# Designing an antibody Fv against muconolactone delta-isomerase

Our target is muconolactone delta-isomerase from Actinomycetota: MRDFLVEITTTVPEGTSQDEVDRRRAAEAVRAKELAASGNLARLWRPIGELRSIGLWRAADETELLEKVLGTLPLRPWMTLVVTALEPHPNDPGPSHS

Our starting Fv has a heavy chain (HC) and a light chain (LC), each numbered sequentially: VH: QVQLQESGPGLVKPSETLSLTCTVSGFPVDKGYWHWVRQAPGKGLEWLGVIMILGFTTYNTPFTSRLTISVDTSKNQFSLKLSSVTAADTAVYYCARERLKALEHWGQGTLVTVSS VL: EIVLTQSPDFQSVTPKEKVTITCRASQSVSNYLHWYQQKPDQSPKLLIKHISTLESGIPSRFSGSGSGTDFTLTINSLEAEDAATYYCQQSNSVPPTFGQGTKLEIK

Structure prediction before any mutation:
Amino acid sequence: MRDFLVEITTTVPEGTSQDEVDRRRAAEAVRAKELAASGNLARLWRPIGELRSIGLWRAADETELLEKVLGTLPLRPWMTLVVTALEPHPNDPGPSHS
Amino acid sequence: QVQLQESGPGLVKPSETLSLTCTVSGFPVDKGYWHWVRQAPGKGLEWLGVIMILGFTTYNTPFTSRLTISVDTSKNQFSLKLSSVTAADTAVYYCARERLKALEHWGQGTLVTVSS
Amino acid sequence: EIVLTQSPDFQSVTPKEKVTITCRASQSVSNYLHWYQQKPDQSPKLLIKHISTLESGIPSRFSGSGSGTDFTLTINSLEAEDAATYYCQQSNSVPPTFGQGTKLEIK
């Protein structure tokens, strides 16, 4: 498993009903819990005062991340992604800092 | 290899419903992003809509009242229905599979003529 | 809706020449800009995805470049089989949209 920093901006298309938005967001929440349980979603944050997300994601490689992980999110058609592949830094304190 | 093939009637009367099917091989239809795109004779490409996992659809604004895209997982197919057609709906209709927001696989296209 | 304007609409070209086709977006499309080739009576074929990534099986004489709103498809040393209509397409915003097309013919 490789770590990826993923920045997600979601833009709801003009004319999309609130019911459609609500259905997709509800399904997104369910899918995100599944991806967390499978180990693909480790952490997810929202910058204070912003509606985008920043997350720590895991997949075998970027193709799997984009197609089989992020590509299964109901909001994916409305997302713009910035993906940065990560490796451990020598000064990384490790996961015990949770 | 993913392959797509459009099928359906080539002639539809005005005011009736245009109905097309895209048969997918090489990938499960309930796991992909499946688009319909059309091209009027001598014109450019026009995006109609997409269907994705859990049956979520997004339609191009002019078609929201007339267009239905659906999936049949038992036949590994997805379909287009466009109601209340006019001569302006005469076009070659393509089905396509998206990967990473690009349309990587296209069907051969099928001409649908709307005429009395 | 994002409008893509291609230039030129039509170009008659000699084999082995370098051909440049531009695509200008009405607003930024990030890296979600793609190029398709369509030969007469054929379906479109993806050439280049995400500005500059060559699709598998596409000859290396094709390349893409640009950023933001201004994008270019380049064919280095045109071949007769490259006579076709070329479309840019954005998928940054819904609805995804196509440019009006650029038709290349061989002299």

Every structure and binding outcome here is predicted by a model, not measured.

## HC M52V

With HC M52V, our first candidate is predicted to bind far more loosely than the starting design, which remains our baseline. HC Met52, in CDR-H2, rests against the target's Pro74 and Pro77. The model cannot place the mutant reliably, but we can infer that short, branched valine fails to reach prolines that flexible methionine can cover.

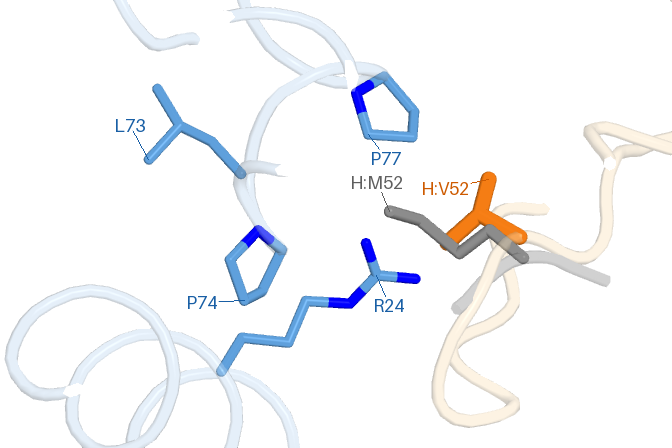
HC M52V, with the old side chain in gray, the new one in orange, and target Arg24, Leu73, Pro74 and Pro77 in blue. Here and below, any dashes link polar atoms that lie close in one sampled model; the text goes by what most predictions agree on, which may be fewer bonds.

## HC Y33L, I53E and R99Q

Together, HC Y33L, I53E and R99Q appear to impair predicted binding, so we leave them behind. HC Tyr33, in CDR-H1, hydrogen-bonds to the backbone of target Gly71 and lies against Gly71, Arg76 and Pro77. HC Ile53 touches target Thr72, and HC Arg99 makes a salt bridge with target Glu67. The new contacts are uncertain, and losing the ring, the nonpolar contact or the positive charge could each matter.

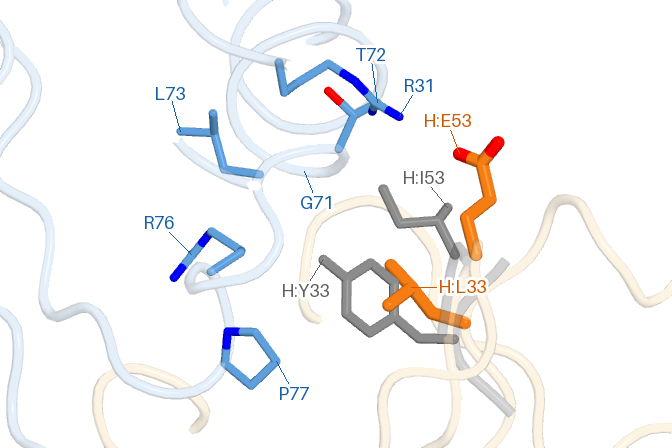
HC Y33L and I53E, with target Gly71, Thr72, Arg76 and Pro77.

## HC L54I

For HC L54I, predicted affinity is compromised, and the baseline stands. HC Leu54, in CDR-H2, only grazes target Ala27, and we have no dependable structure for the mutant. So faint a contact does not explain the loss.

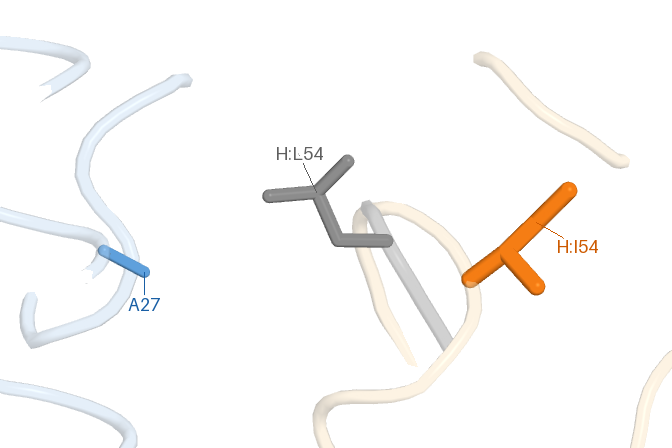
HC L54I beside target Ala27.

## LC Y32L

When you put LC Y32L into the binder, computed affinity falls sharply, so tyrosine stays. LC Tyr32, in CDR-L1, leans on target Thr80 and hydrogen-bonds to the backbone of Leu81. The mutant's placement is unresolved, but leucine offers neither a flat ring nor a hydroxyl, which probably accounts for the drop.

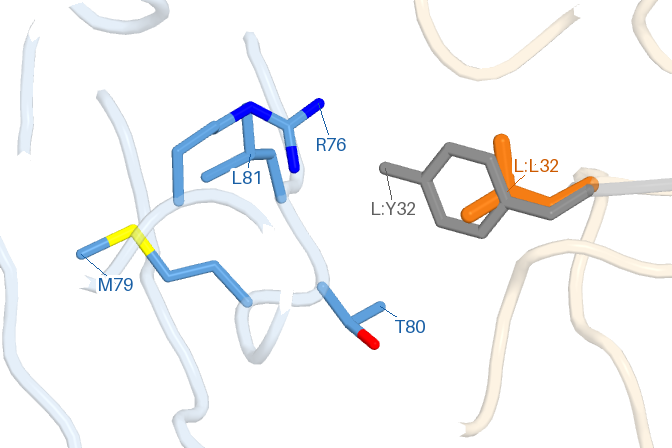
LC Y32L overlaid on the baseline pose, with target Arg76, Met79, Thr80 and Leu81.

## HC T57Y with LC Y32Q

As for HC T57Y with LC Y32Q, this candidate is expected to bind much more loosely, and we drop it. HC Thr57 bonds to target Arg24 through its own backbone, which tyrosine could in principle still do. Glutamine at LC 32 can form hydrogen bonds but lacks the ring. Without a trustworthy structure or either mutation alone, we cannot divide the blame.

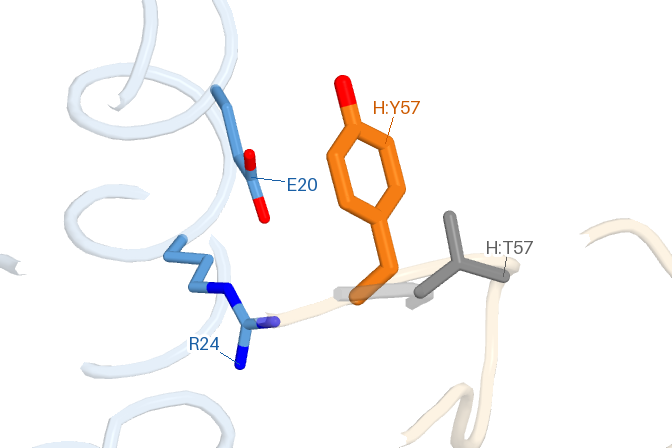
HC T57Y, with target Glu20 and Arg24.

## HC Y33N and L100Y

In the model, HC Y33N and L100Y appear to impair binding severely, leaving the baseline unchanged. Asparagine removes the ring that covers target Gly71, Arg76 and Pro77. In CDR-H3, HC Leu100 sits against the target's helical Leu66 and Glu67, where tyrosine may be too bulky. Both ideas are conjecture, since no clear binding arrangement emerges.

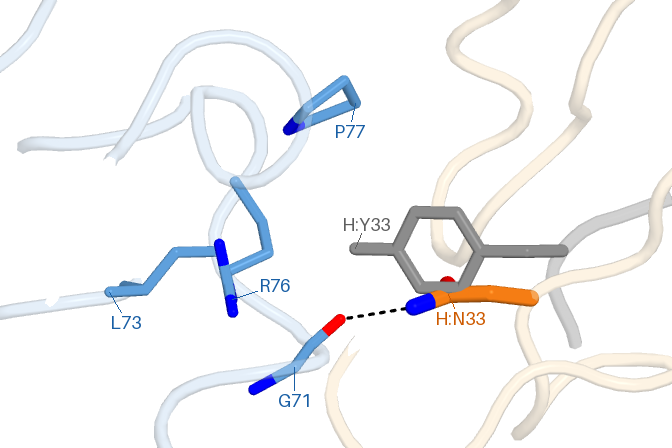
HC Y33N, with target Gly71, Leu73, Arg76 and Pro77.

## HC L54R

Predicted affinity for HC L54R is badly compromised, so we keep leucine. Its light touch on target Ala27 is little to lose, which suggests that arginine brings a problem of its own. Repulsion from nearby target Arg31 is plausible, though the model leaves the new contacts undefined.

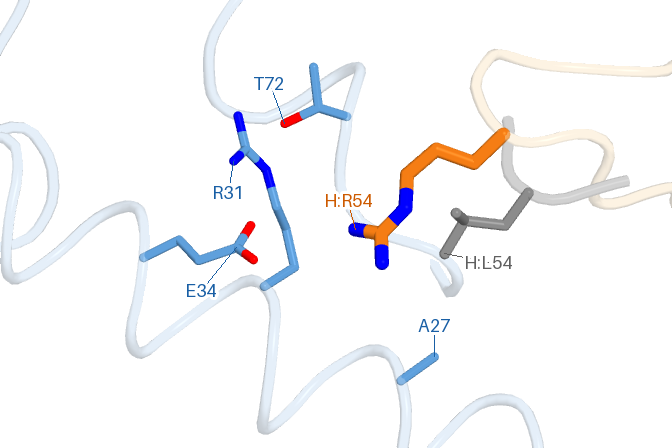
HC L54R, with target Ala27, Arg31, Glu34 and Thr72.

## HC I53H with LC N92T

When you introduce HC I53H and LC N92T, predicted affinity rises, and this becomes the baseline. HC His53 keeps isoleucine's contact with target Thr72 and adds a hydrogen bond to its backbone, as a ring with polar nitrogens can. LC Thr92, in CDR-L3, gives up asparagine's bond to target Thr80 and finds no lasting partner.

Elsewhere, LC Tyr32 gains a hydrogen bond to target Arg76, while HC Tyr33 stops packing against target Gly71. Histidine is a tempting explanation, but the gain belongs to the pair.

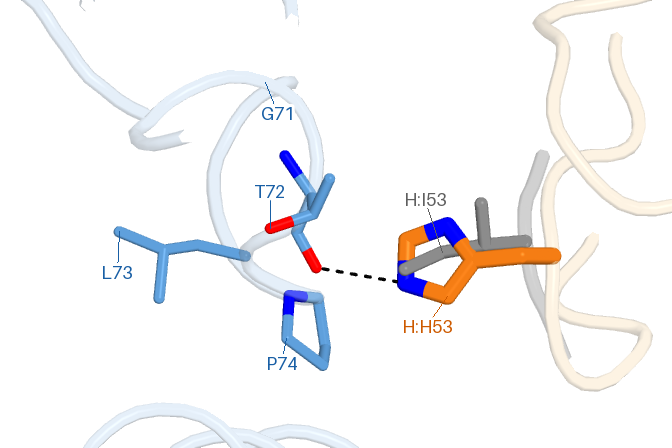
HC I53H, with target Gly71, Thr72, Leu73 and Pro74.

## HC F56A with LC V94F

With HC F56A and LC V94F, the Fv is modelled to bind far more loosely, and neither is kept. HC Phe56, in CDR-H2, spreads across target Arg23, Arg24, Ala27 and Pro74, while LC Val94, in CDR-L3, meets target Pro13. The mutant complex is poorly defined. Alanine may leave a hollow, and the new phenylalanine may crowd its site.

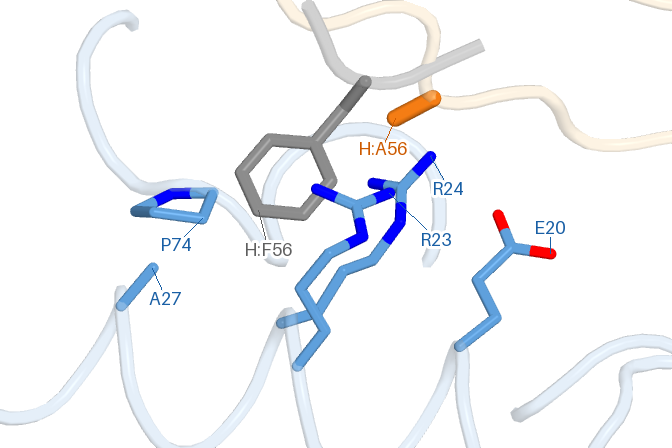
HC F56A, with target Arg23, Arg24, Ala27 and Pro74.

## HC Y33K and L100E with LC Y32M

HC Y33K, HC L100E and LC Y32M appear to weaken predicted binding greatly, so the baseline holds. We lose both tyrosines, which bond to target Gly71 and Arg76. With no reliable geometry, we can only suspect the charges too: lysine would lie near target Arg76, and glutamate near target Glu67.

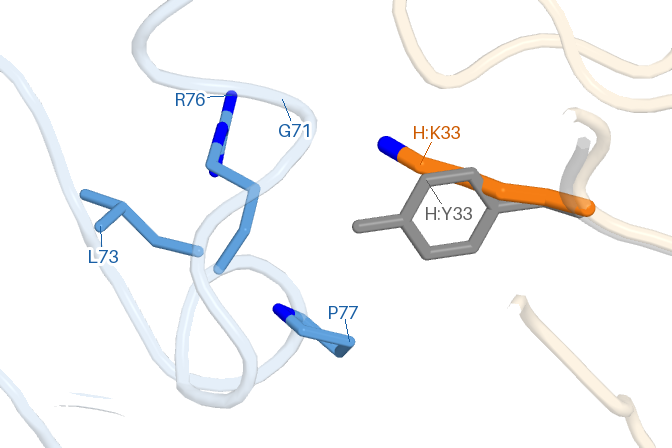
HC Y33K overlaid on the baseline pose, with target Gly71, Leu73, Arg76 and Pro77.

## HC L100I

For HC L100I, computed affinity is improved, and we carry it forward. Isoleucine touches target Leu66 and Glu67 just as leucine does, and HC Tyr33 regains its packing against target Gly71. The mutation only moves a branch closer to the backbone, so the likely benefit is a better shape match to the helix.

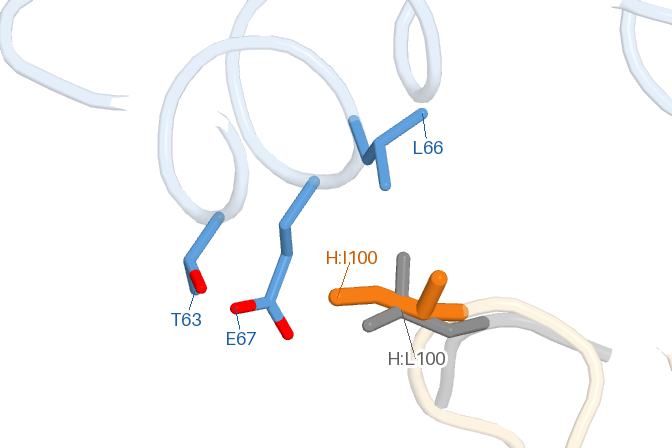
HC L100I, with target Thr63, Leu66 and Glu67.

## HC F56Y

When you make HC F56Y, expected affinity falls steeply, so phenylalanine stays. All we add is a hydroxyl on the ring lying among target Arg23, Arg24, Ala27 and Pro74. The model cannot settle this candidate's position, but the site seems to lack either room or a partner for that polar group.

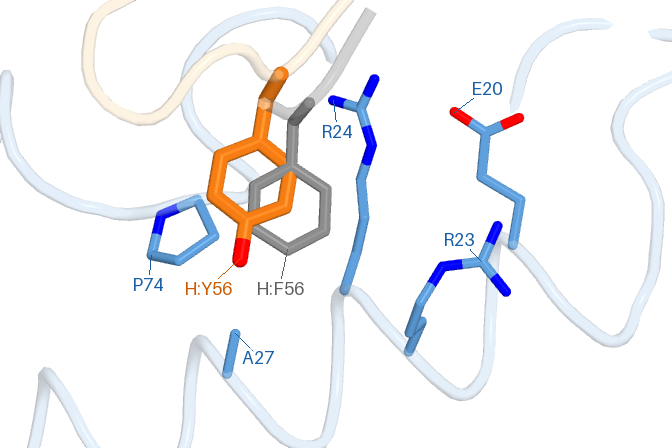
HC F56Y, with target Glu20, Arg23, Arg24, Ala27 and Pro74.

## HC T58D and K101N with LC V94I

Turning to HC T58D, HC K101N and LC V94I, this candidate is predicted to bind more tightly and becomes the baseline. In CDR-H2, HC Asp58 replaces threonine's hydrogen bond to target Arg24 with a salt bridge, and also hydrogen-bonds to target Trp78. In CDR-H3, lysine holds a positive charge close to target Arg76, whereas HC Asn101 forms a hydrogen bond with it.

LC Ile94, one carbon larger than valine, keeps target Pro13 and reaches Pro77 as well. Each change makes chemical sense, but none is tested alone.

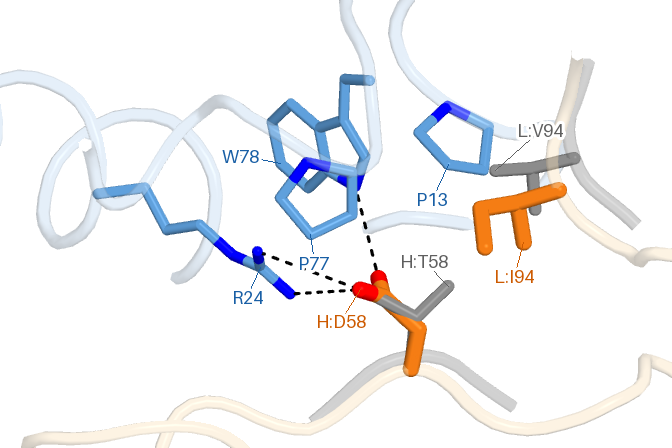
HC T58D and LC V94I, with target Pro13, Arg24, Pro77 and Trp78.

## HC L54F

HC L54F appears to improve modelled binding, and we adopt it. Where leucine merely brushes target Arg23 and Ala27, phenylalanine lies against Arg31. An aromatic face suits arginine's flat charged group, something neither isoleucine nor arginine provides at this position. That apparently outweighs the losses: HC Tyr33 leaves target Pro77, HC Met52 leaves target Pro74, and HC His53 loses its bond to the backbone of target Thr72.

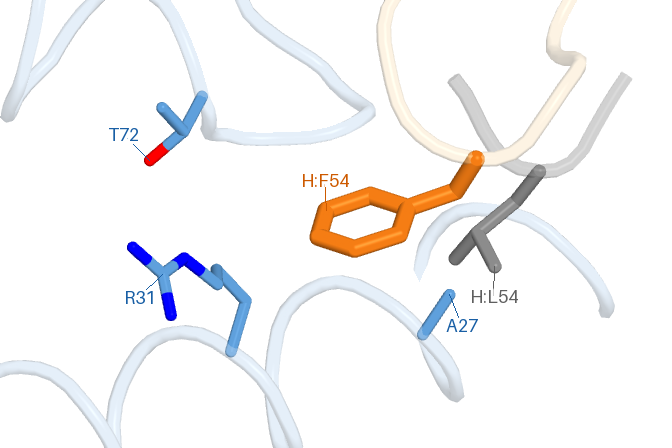
HC L54F, with target Ala27, Arg31 and Thr72.

## HC H53I and I100L

For HC H53I and I100L, which restore two starting residues, predicted affinity is heavily compromised, and we keep the baseline. There, HC His53 now bonds to the backbone of target Gly71 while touching Thr72, and HC Ile100 covers target Thr63, Leu66 and Glu67. The reverted contacts are unclear, but isoleucine's side chain cannot make histidine's bond, and leucine has already fared worse at HC 100.

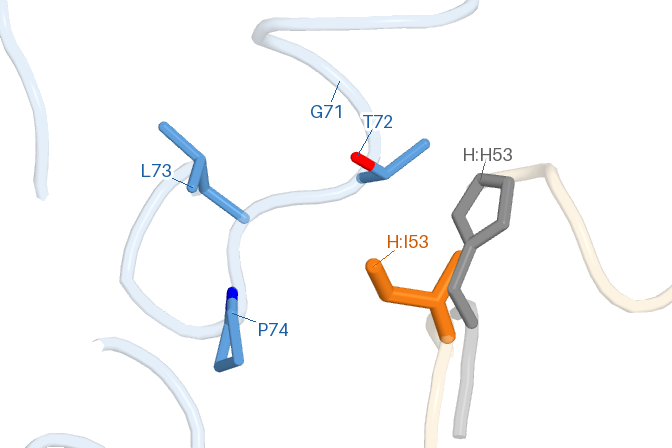
HC H53I, with target Gly71, Thr72, Leu73 and Pro74.

## HC M52L, F56Q and I100F

When you combine HC M52L, F56Q and I100F, computed affinity plunges, and we discard the set. Three nonpolar contacts change at once: HC Met52 on target Pro77, HC Phe56 around target Ala27, and HC Ile100 on the helix bearing target Leu66. No convincing complex results. Position 56 is a suspect, given its sensitivity to a hydroxyl, but any of the three could contribute.

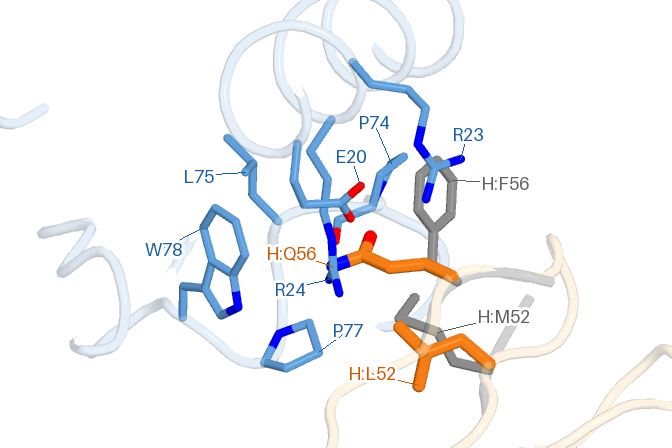
HC F56Q and M52L overlaid on the baseline pose, with target Arg23, Arg24, Pro74 and Pro77.

## HC T57E and I100K

With HC T57E and I100K, the Fv is expected to bind much more loosely, so neither goes forward. HC Thr57 meets target Arg24 through its backbone, so an acidic side chain need not help. Lysine might pair with target Glu67, but probably sacrifices isoleucine's fit against Thr63 and Leu66. The predicted structure is too uncertain to check either idea.

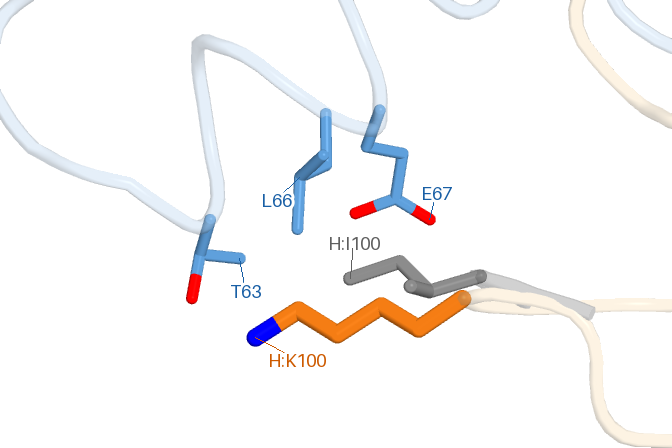
HC I100K overlaid on the baseline pose, with target Thr63, Leu66 and Glu67.

## The resulting design

Our best design is the baseline reached with HC L54F, and it is predicted to bind far better than the start. It carries HC I53H, L54F, T58D, L100I and K101N, plus LC N92T and V94I.

Here is its sequence: VH: QVQLQESGPGLVKPSETLSLTCTVSGFPVDKGYWHWVRQAPGKGLEWLGVIMHFGFTDYNTPFTSRLTISVDTSKNQFSLKLSSVTAADTAVYYCARERINALEHWGQGTLVTVSS VL: EIVLTQSPDFQSVTPKEKVTITCRASQSVSNYLHWYQQKPDQSPKLLIKHISTLESGIPSRFSGSGSGTDFTLTINSLEAEDAATYYCQQSTSIPPTFGQGTKLEIK

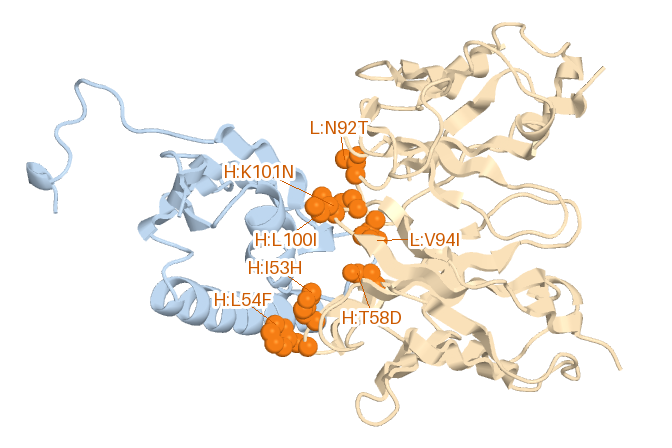
The whole final complex, with the target in pale blue, the binder in pale orange and the side chains that differ from the start as orange spheres.

## What this target wants from a binder

The predictions favor closely fitted nonpolar and aromatic side chains. Single mutations give the clearest support: HC Phe56 among target Arg23, Arg24, Ala27 and Pro74, HC Phe54 against target Arg31, HC Met52 on target Pro77, and HC Ile100 along target Thr63, Leu66 and Glu67. They also support LC Tyr32, which ends up bonded to target Arg76.

Combined mutations suggest matching polar partners around these. HC Tyr33 and His53 bond to the backbone of target Gly71, acidic HC Asp58 meets target Arg24 and Trp78, and neutral HC Asn101 meets target Arg76. In the final model, HC Arg97 and Arg99 pair with target Glu67, while LC Ile94 covers target Pro13 and Pro77.

The predictions disfavor valine at HC 52, isoleucine or arginine at HC 54, an added hydroxyl at HC 56 and leucine at LC 32. Less directly, they warn against replacing HC Tyr33 or putting charged or aromatic residues at HC 100. Even conservative swaps can shift predicted affinity in either direction, so exact shape deserves as much attention as chemical class.